# A nanobody against a bacterial alpha-2-macroglobulin MG10 domain protein

A phenylalanine on a β-strand lies at the centre of this site, surrounded by side chains from all three CDRs of the starting nanobody (VHH). The target is a bacterial alpha-2-macroglobulin MG10 domain-containing protein from Prevotellaceae, and the sequence may cover just one domain.

Target sequence: MRRVIVPAESQGRGKAQAKVGEKVKVTLIITADRDYDFVKIVDKRAACLEPVNQLSGYQWGMECYVSPKDNTTNFYFNRLSKGKHFVEMEYYVDRKGDYQSGSCTAECTYSPEFGGRTEAYKMTVNN

Starting nanobody: QVQLVESGGGLVQAGGSLRLSCAASGATSSIKVMTWFRQAPGKEREFVAAVLVRSGVATYLPSVKGRFTISRDNAKNTVYLQMSSLKPEDTAVYYCGGKKTYHNIDYGPPDYWGQGTQVTVSS

Predicted structure:
Amino acid sequence: MRRVIVPAESQGRGKAQAKVGEKVKVTLIITADRDYDFVKIVDKRAACLEPVNQLSGYQWGMECYVSPKDNTTNFYFNRLSKGKHFVEMEYYVDRKGDYQSGSCTAECTYSPEFGGRTEAYKMTVNN
Amino acid sequence: QVQLVESGGGLVQAGGSLRLSCAASGATSSIKVMTWFRQAPGKEREFVAAVLVRSGVATYLPSVKGRFTISRDNAKNTVYLQMSSLKPEDTAVYYCGGKKTYHNIDYGPPDYWGQGTQVTVSS
Repeated sequence: MRRVIVPAESQGRGKAQAKVGEKVKVTLIITADRDYDFVKIVDKRAACLEPVNQLSGYQWGMECYVSPKDNTTNFYFNRLSKGKHFVEMEYYVDRKGDYQSGSCTAECTYSPEFGGRTEAYKMTVNN
Repeated sequence: QVQLVESGGGLVQAGGSLRLSCAASGATSSIKVMTWFRQAPGKEREFVAAVLVRSGVATYLPSVKGRFTISRDNAKNTVYLQMSSLKPEDTAVYYCGGKKTYHNIDYGPPDYWGQGTQVTVSS
């Protein structure tokens, strides 16, 4: 599983730069080696990221339920089919400073061998 | 109605480079992911690369990662596959695809196909 922030200012080595008020997208790339049922993904986002859409709801293009929380964005799949999948979430950047995310983790309760984790990313936010 | 037209294929020596283009026209707003597949004679179709239309985030077949780059030009509704360090095993017909969803992007047919463009890499 990979996590990518767009627009990342490119020259960073795991760092992103943004300005207050900018929209950014966080993209997850998930590869499943077979079909899985009831997959949960928890994205521990950087504290400067505020979801553009704060309401929980089903996202048909991603075929998952998206649930933004105070510190995380959670994604629930009833079924995650074999192959590659994208998950995408938009955020406003709401405060200047230097921030570090938590990891993003994937798990499946009924298939404990399924799992994934990303590295943390860092953000520098300027006015 | 979506039309995808590939171009840029040809004959190239091993180690060489080519850039494939895929021009999209019609009702393209439904397309979320653009893909490239390839098919060599006598082999099954193989996923090569995909790019998210809105963000430009990409993923690749492991054997081409580092050699191929998929990218997108928003103004032209065109997707590119920059191929470098080409090998004879890259010889195939390359197809551009478009998907209306984000899931299962490397299996099954995309929602829209191009006609394909031949790439031949000689040793």

Residues are numbered sequentially along each chain, not by an antibody scheme. Every structure and outcome here comes from computational prediction, and no assay stands behind any of them.

That phenylalanine is target F86. The binder's CDR3 runs alongside its strand, making backbone hydrogen bonds to target K84 and F86, while CDR2 covers target V4, V6, T27 and I29. Each mutant is compared with the parent sequence, meaning the best design so far. All substitutions are in the binder.

## I105Y + Y107F

I105Y + Y107F is predicted to be very harmful. In CDR3, I105 rests against target K84 and F86, and Y107 against target K82 and G83. The mutant has no reliable placement on the target. A tyrosine may be too bulky at 105, but the loss of the hydroxyl at 107 could also contribute.

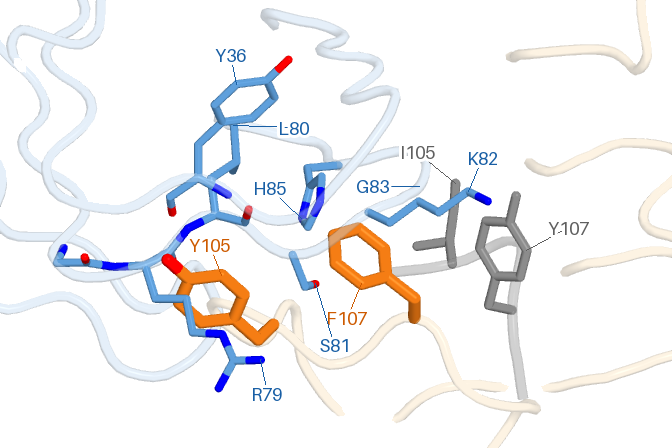
I105Y + Y107F laid onto the parent's pose near target K82, G83 and H85, with old side chains gray, new ones orange and target residues blue. Only one of the repeated predictions is pictured each time, with dashes for its possible hydrogen bonds; the description keeps to bonds found in a majority of the models.

## Y102L + I105V

Y102L + I105V scores above the parent sequence and replaces it. Both smaller CDR3 residues keep their predecessors' contacts. L102 forms backbone hydrogen bonds with target G61 and F86 and touches M62 and F86, while V105 stays against target K84 and F86. Binder T59 now reaches target K84, and binder N104 gains a hydrogen bond to target S81. Less bulk may let the loop settle more closely, though this pair cannot show which substitution matters.

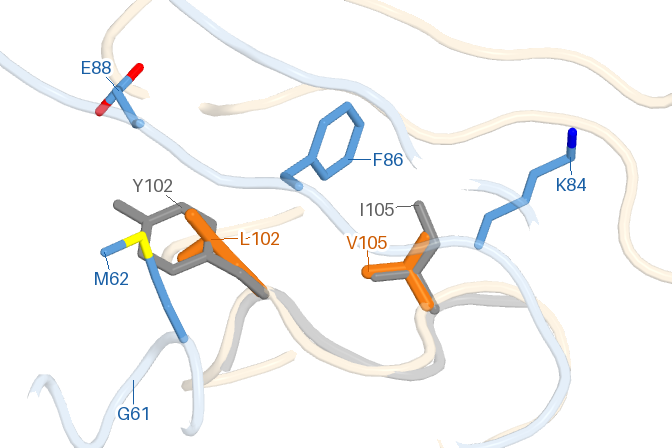
Y102L + I105V with target G61, M62, K84, F86 and E88.

## V33L + N104W

V33L + N104W scores far below the parent sequence. V33 in CDR1 touches target F86, and N104 in CDR3 hydrogen-bonds with target S81, K84 and H85. With both enlarged, the model finds no convincing complex. Crowding at F86 and loss of the asparagine's polar side chain are both plausible causes.

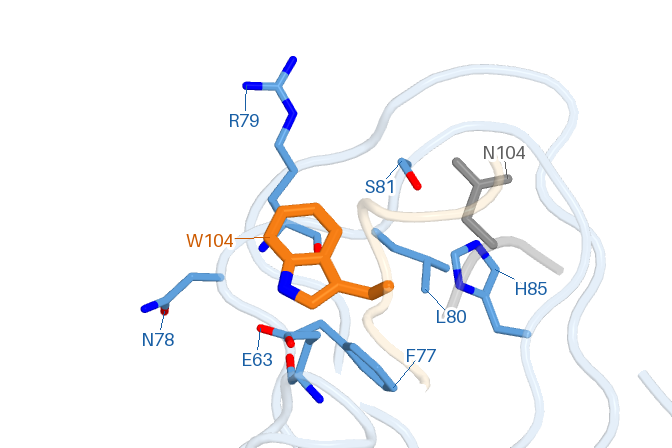
N104W laid onto the parent's pose near target F77, S81 and H85.

## S55T + T101S

S55T + T101S is predicted to be helpful, and both substitutions carry forward. In the parent sequence, CDR2 residue S55 only grazes target V6, K25, T27 and E88, whereas threonine, with its extra methyl, rests against K25. In CDR3, S101 touches target G61 just as T101 does. The added contact could explain the gain, but neither change is tested alone.

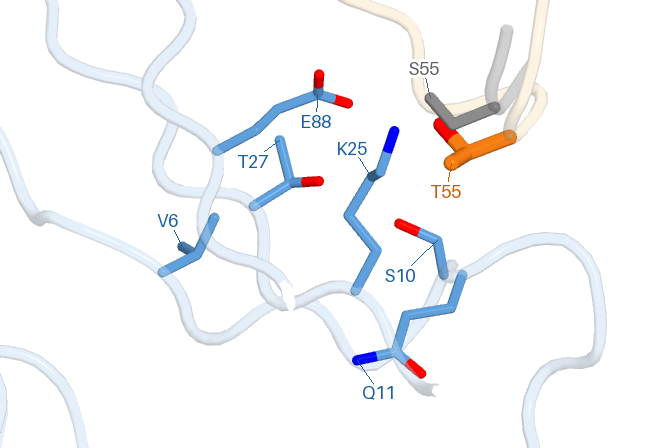
S55T with target V6, K25, T27 and E88.

## V33T + V57A

The prediction for V33T + V57A is strongly harmful, with no dependable binding pose. Threonine puts a hydroxyl where V33 meets the ring of target F86. Alanine shortens the CDR2 side chain that covers target T27 and I29. Either change could weaken the nonpolar core of the interface.

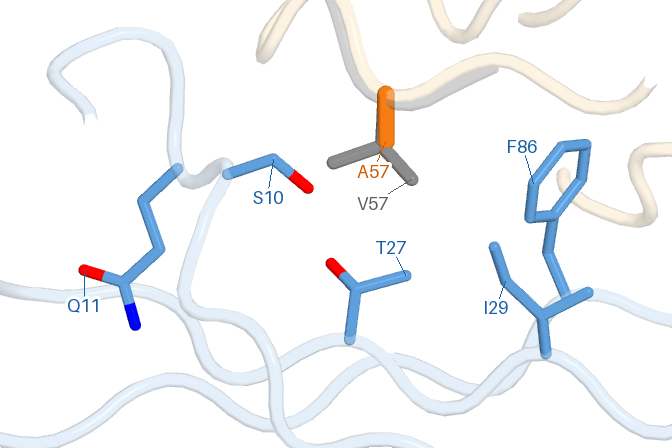
V57A laid onto the parent's pose near target T27, I29 and F86.

## V105I

Restoring isoleucine with V105I scores below the parent sequence. The residue keeps the same contacts with target K84 and F86, and binder H103 gains hydrogen bonds to target S81 and H85. However, binder V57, T59 and S101 lose touch with target I29, K84 and G61, respectively. One extra carbon seems to shift the surrounding fit, which suggests that valine contributes to the earlier gain from Y102L + I105V.

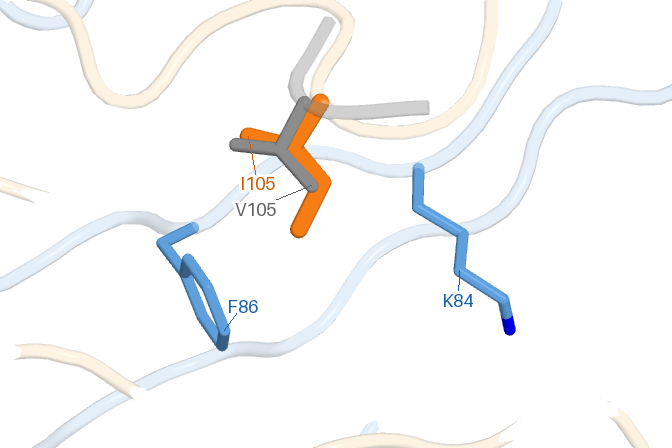
V105I with target K84 and F86.

## L52I + T55N

L52I + T55N, both in CDR2, is predicted to be highly harmful. I52 keeps leucine's contacts with target F86 and E88 but loses T27. N55 gives up target K25, touches V6, and hydrogen-bonds to T27, E88 and the backbone of G12. Binder S101 also leaves target G61. The new hydrogen bonds evidently do not rescue the pair, and the contacts do not explain so large a drop.

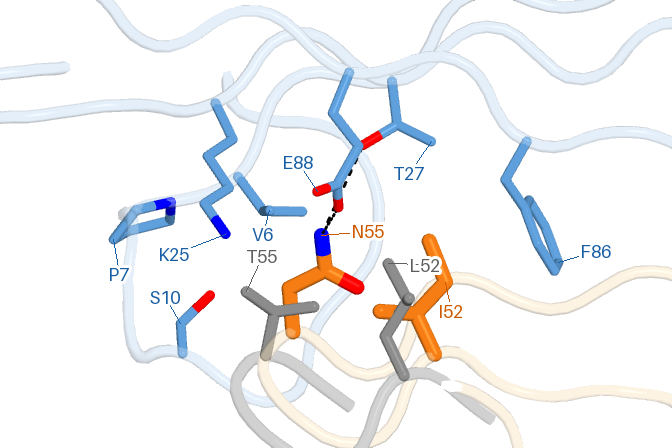
L52I + T55N with target V6, K25, T27, F86 and E88.

## T55V + L102R

T55V + L102R scores below the parent sequence. V55 touches target V6 as well as K25. R102 forms a salt bridge with target E88 and stays against M62 and F86, but its hydrogen bond to G61 is no longer backbone to backbone. Next door, binder H103 trades its hydrogen bond with target E63 for ones to M62 and H85, and binder S101 and N104 each lose a contact. This CDR3 rearrangement may cost more than the salt bridge returns, although V55 could share the blame.

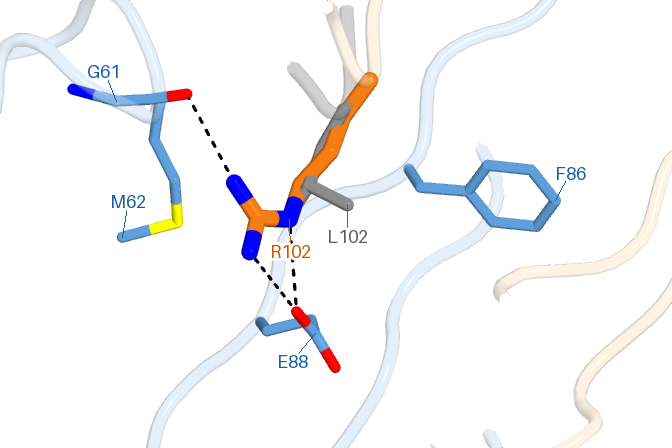
L102R with target G61, M62, F86 and E88.

## L102V

On its own, L102V is predicted to be harmful. Valine retains the contacts with target F86 but loses those with M62 and E88, along with the backbone bond to G61. Binder H103 again shifts from target E63 toward M62 and H85. The shorter, β-branched side chain probably cannot span the space that leucine fills.

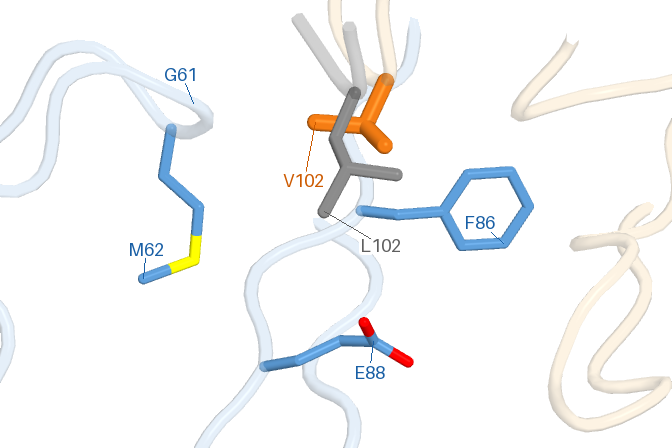
L102V with target G61, M62, F86 and E88.

## V57G + L102F

V57G + L102F scores far below the parent sequence and cannot be placed with confidence. Glycine removes the side chain covering target T27 and I29, and phenylalanine brings a ring to target M62 and F86. Since the starting design accommodates tyrosine at 102, glycine is the likelier cause, though this is an inference.

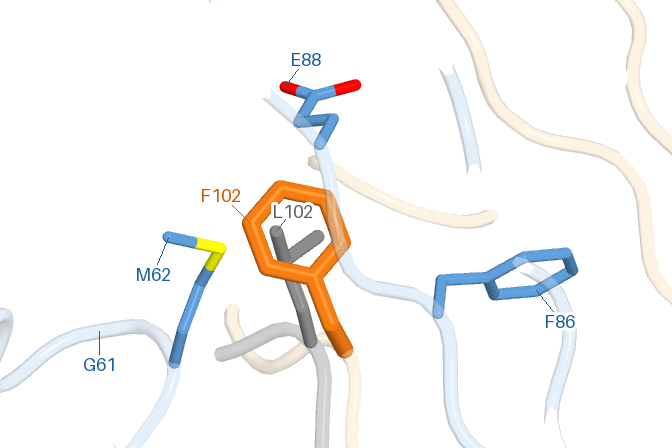
L102F with target G61, M62, F86 and E88.

## A50I + S101A

A large harmful effect is predicted for A50I + S101A, whose position on the target is uncertain. A50 in CDR2 already touches target F86 with just a methyl group, so isoleucine may not fit. S101A also removes a hydroxyl beside target G61, and the two effects cannot be separated.

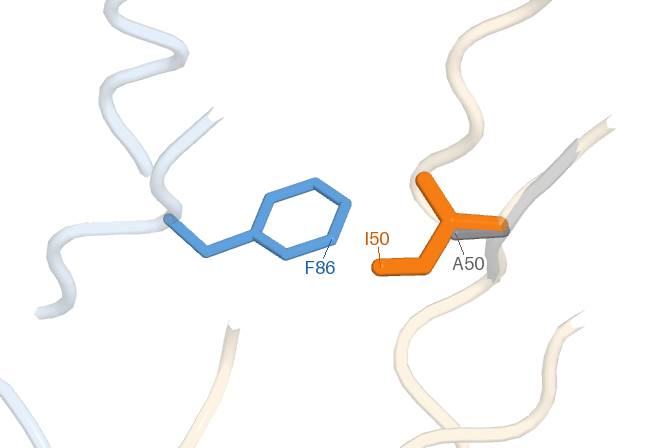
A50I laid onto the parent's pose beside target F86.

## Y107R

Y107R scores below the parent sequence. Arginine keeps tyrosine's contacts with target K82 and G83 and adds a hydrogen bond to the K82 backbone. Binder H103 gains contact with target H85, while binder S101 loses target G61. A neutral ring may suit this lysine-rich stretch better than another positive charge.

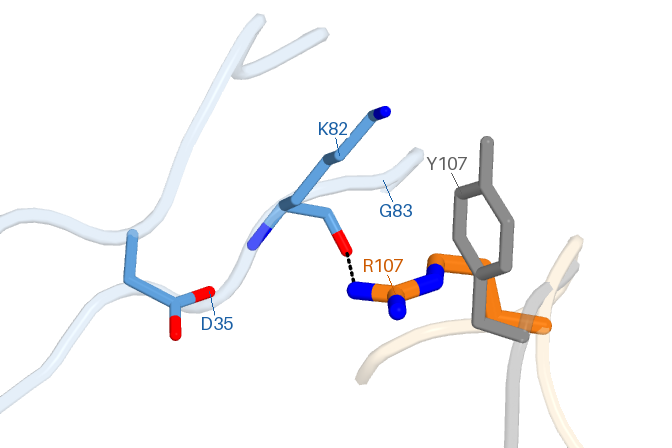
Y107R with target D35, K82 and G83.

## V57Q + L102V

V57Q + L102V is predicted to be severely harmful, leaving no credible pose. L102V alone does less damage and still gives a defined complex, which implicates glutamine in the additional loss. Its long polar side chain is probably a poor replacement for valine over target T27 and I29.

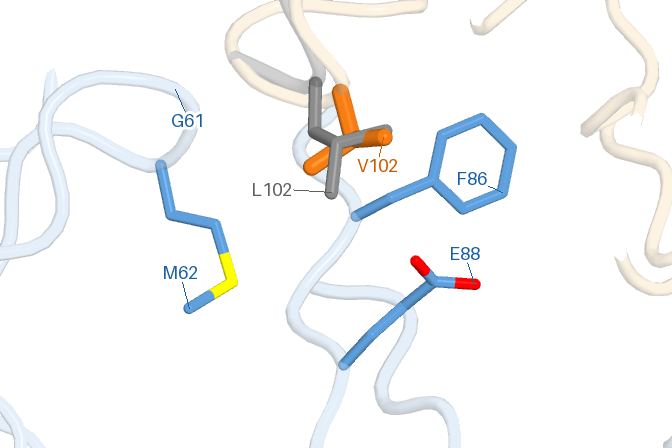
L102V laid onto the parent's pose near target G61, M62, F86 and E88.

## R54F + L102V

R54F + L102V scores below the parent sequence. In CDR2, R54 holds a positive charge close to target K25, and phenylalanine replaces that pairing with a nonpolar contact. V102 again loses target G61, M62 and E88. Any benefit from removing the repulsion is too small to offset the valine, and R54F by itself remains untested.

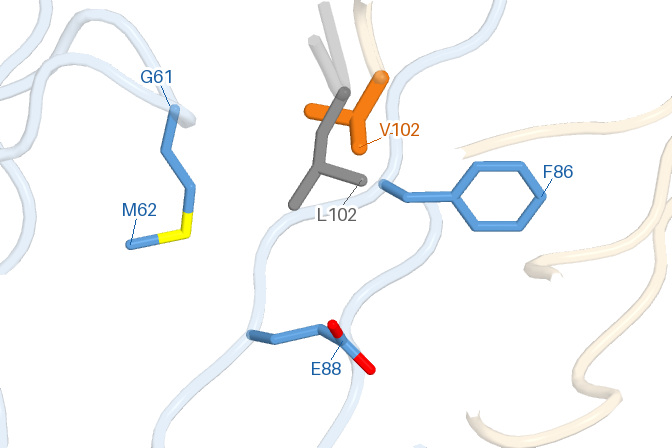
L102V from this double mutant, with target G61, M62, F86 and E88.

## L102P + N104S

L102P + N104S scores far below the parent sequence, and no trustworthy complex emerges. Proline lacks a backbone NH, so it likely disrupts the hydrogen bonds that position 102 makes with target G61 and F86. Serine may also be too short to reach target S81 as N104 does.

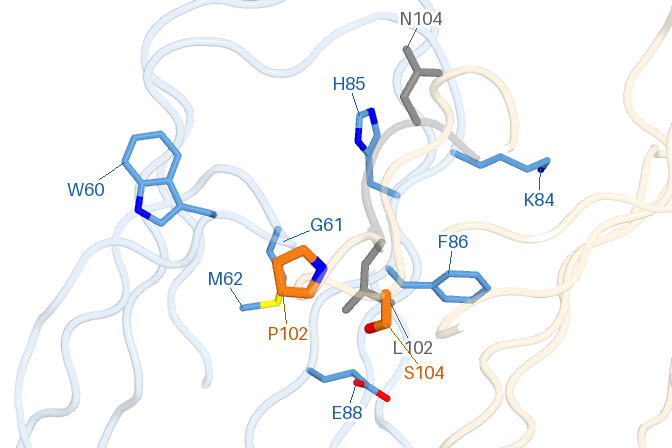
L102P + N104S laid onto the parent's pose near target G61, M62, K84, H85 and F86.

## H103Y

H103Y is predicted to be helpful and is kept. The CDR3 histidine contacts only target E63. Tyrosine gives up the hydrogen bond to E63 but lies against target M62, E63, F77, L80, S81 and H85, and hydrogen-bonds to the backbone of R79 and S81. Binder S101 also gains a hydrogen bond to the target G61 backbone. The larger ring appears to fill a pocket, with its hydroxyl meeting the polar rim.

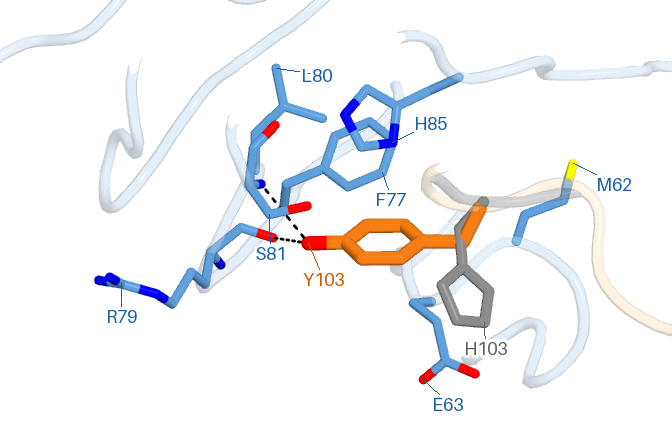
H103Y with target M62, E63, F77, R79, L80, S81 and H85.

## The resulting design

The best design carries S55T + T101S + Y102L + H103Y + I105V. It scores far above the starting nanobody, and its predicted interface is confident.

Final sequence: QVQLVESGGGLVQAGGSLRLSCAASGATSSIKVMTWFRQAPGKEREFVAAVLVRTGVATYLPSVKGRFTISRDNAKNTVYLQMSSLKPEDTAVYYCGGKKSLYNVDYGPPDYWGQGTQVTVSS

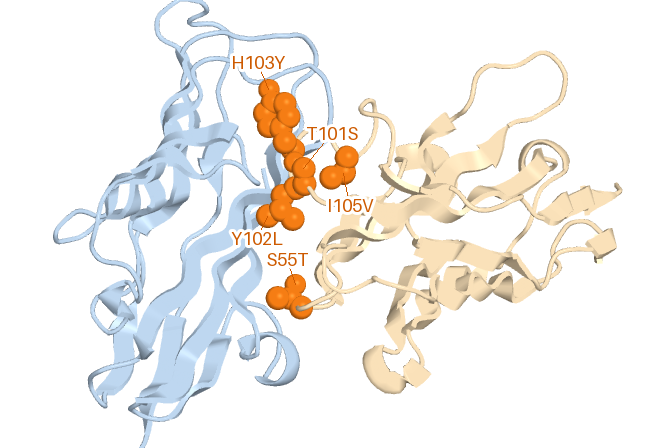
The final complex, with the target pale blue, the binder pale orange and side chains that differ from the start as orange spheres.

## What this target wants from a binder

The predictions favor a CDR3 whose backbone pairs with target G61, K84 and F86, with compact nonpolar side chains around the F86 ring. Single substitutions give the clearest preferences: leucine over valine at binder position 102, valine over isoleucine at 105, tyrosine over arginine at 107, and tyrosine over histidine at 103, facing target F77, L80 and H85.

The evidence elsewhere comes from paired substitutions and is less certain. It favors keeping binder V33, A50 and L52 around target F86, V57 over target T27 and I29, and N104 beside target S81. Small hydroxyl-bearing residues suit binder positions 55 and 101.

The predictions argue against extra bulk at 33, 50 or 105, a truncated or polar residue at 57, and proline in the paired stretch of CDR3. A new salt bridge or hydrogen bond is no guarantee of better predicted binding when nearby contacts are lost.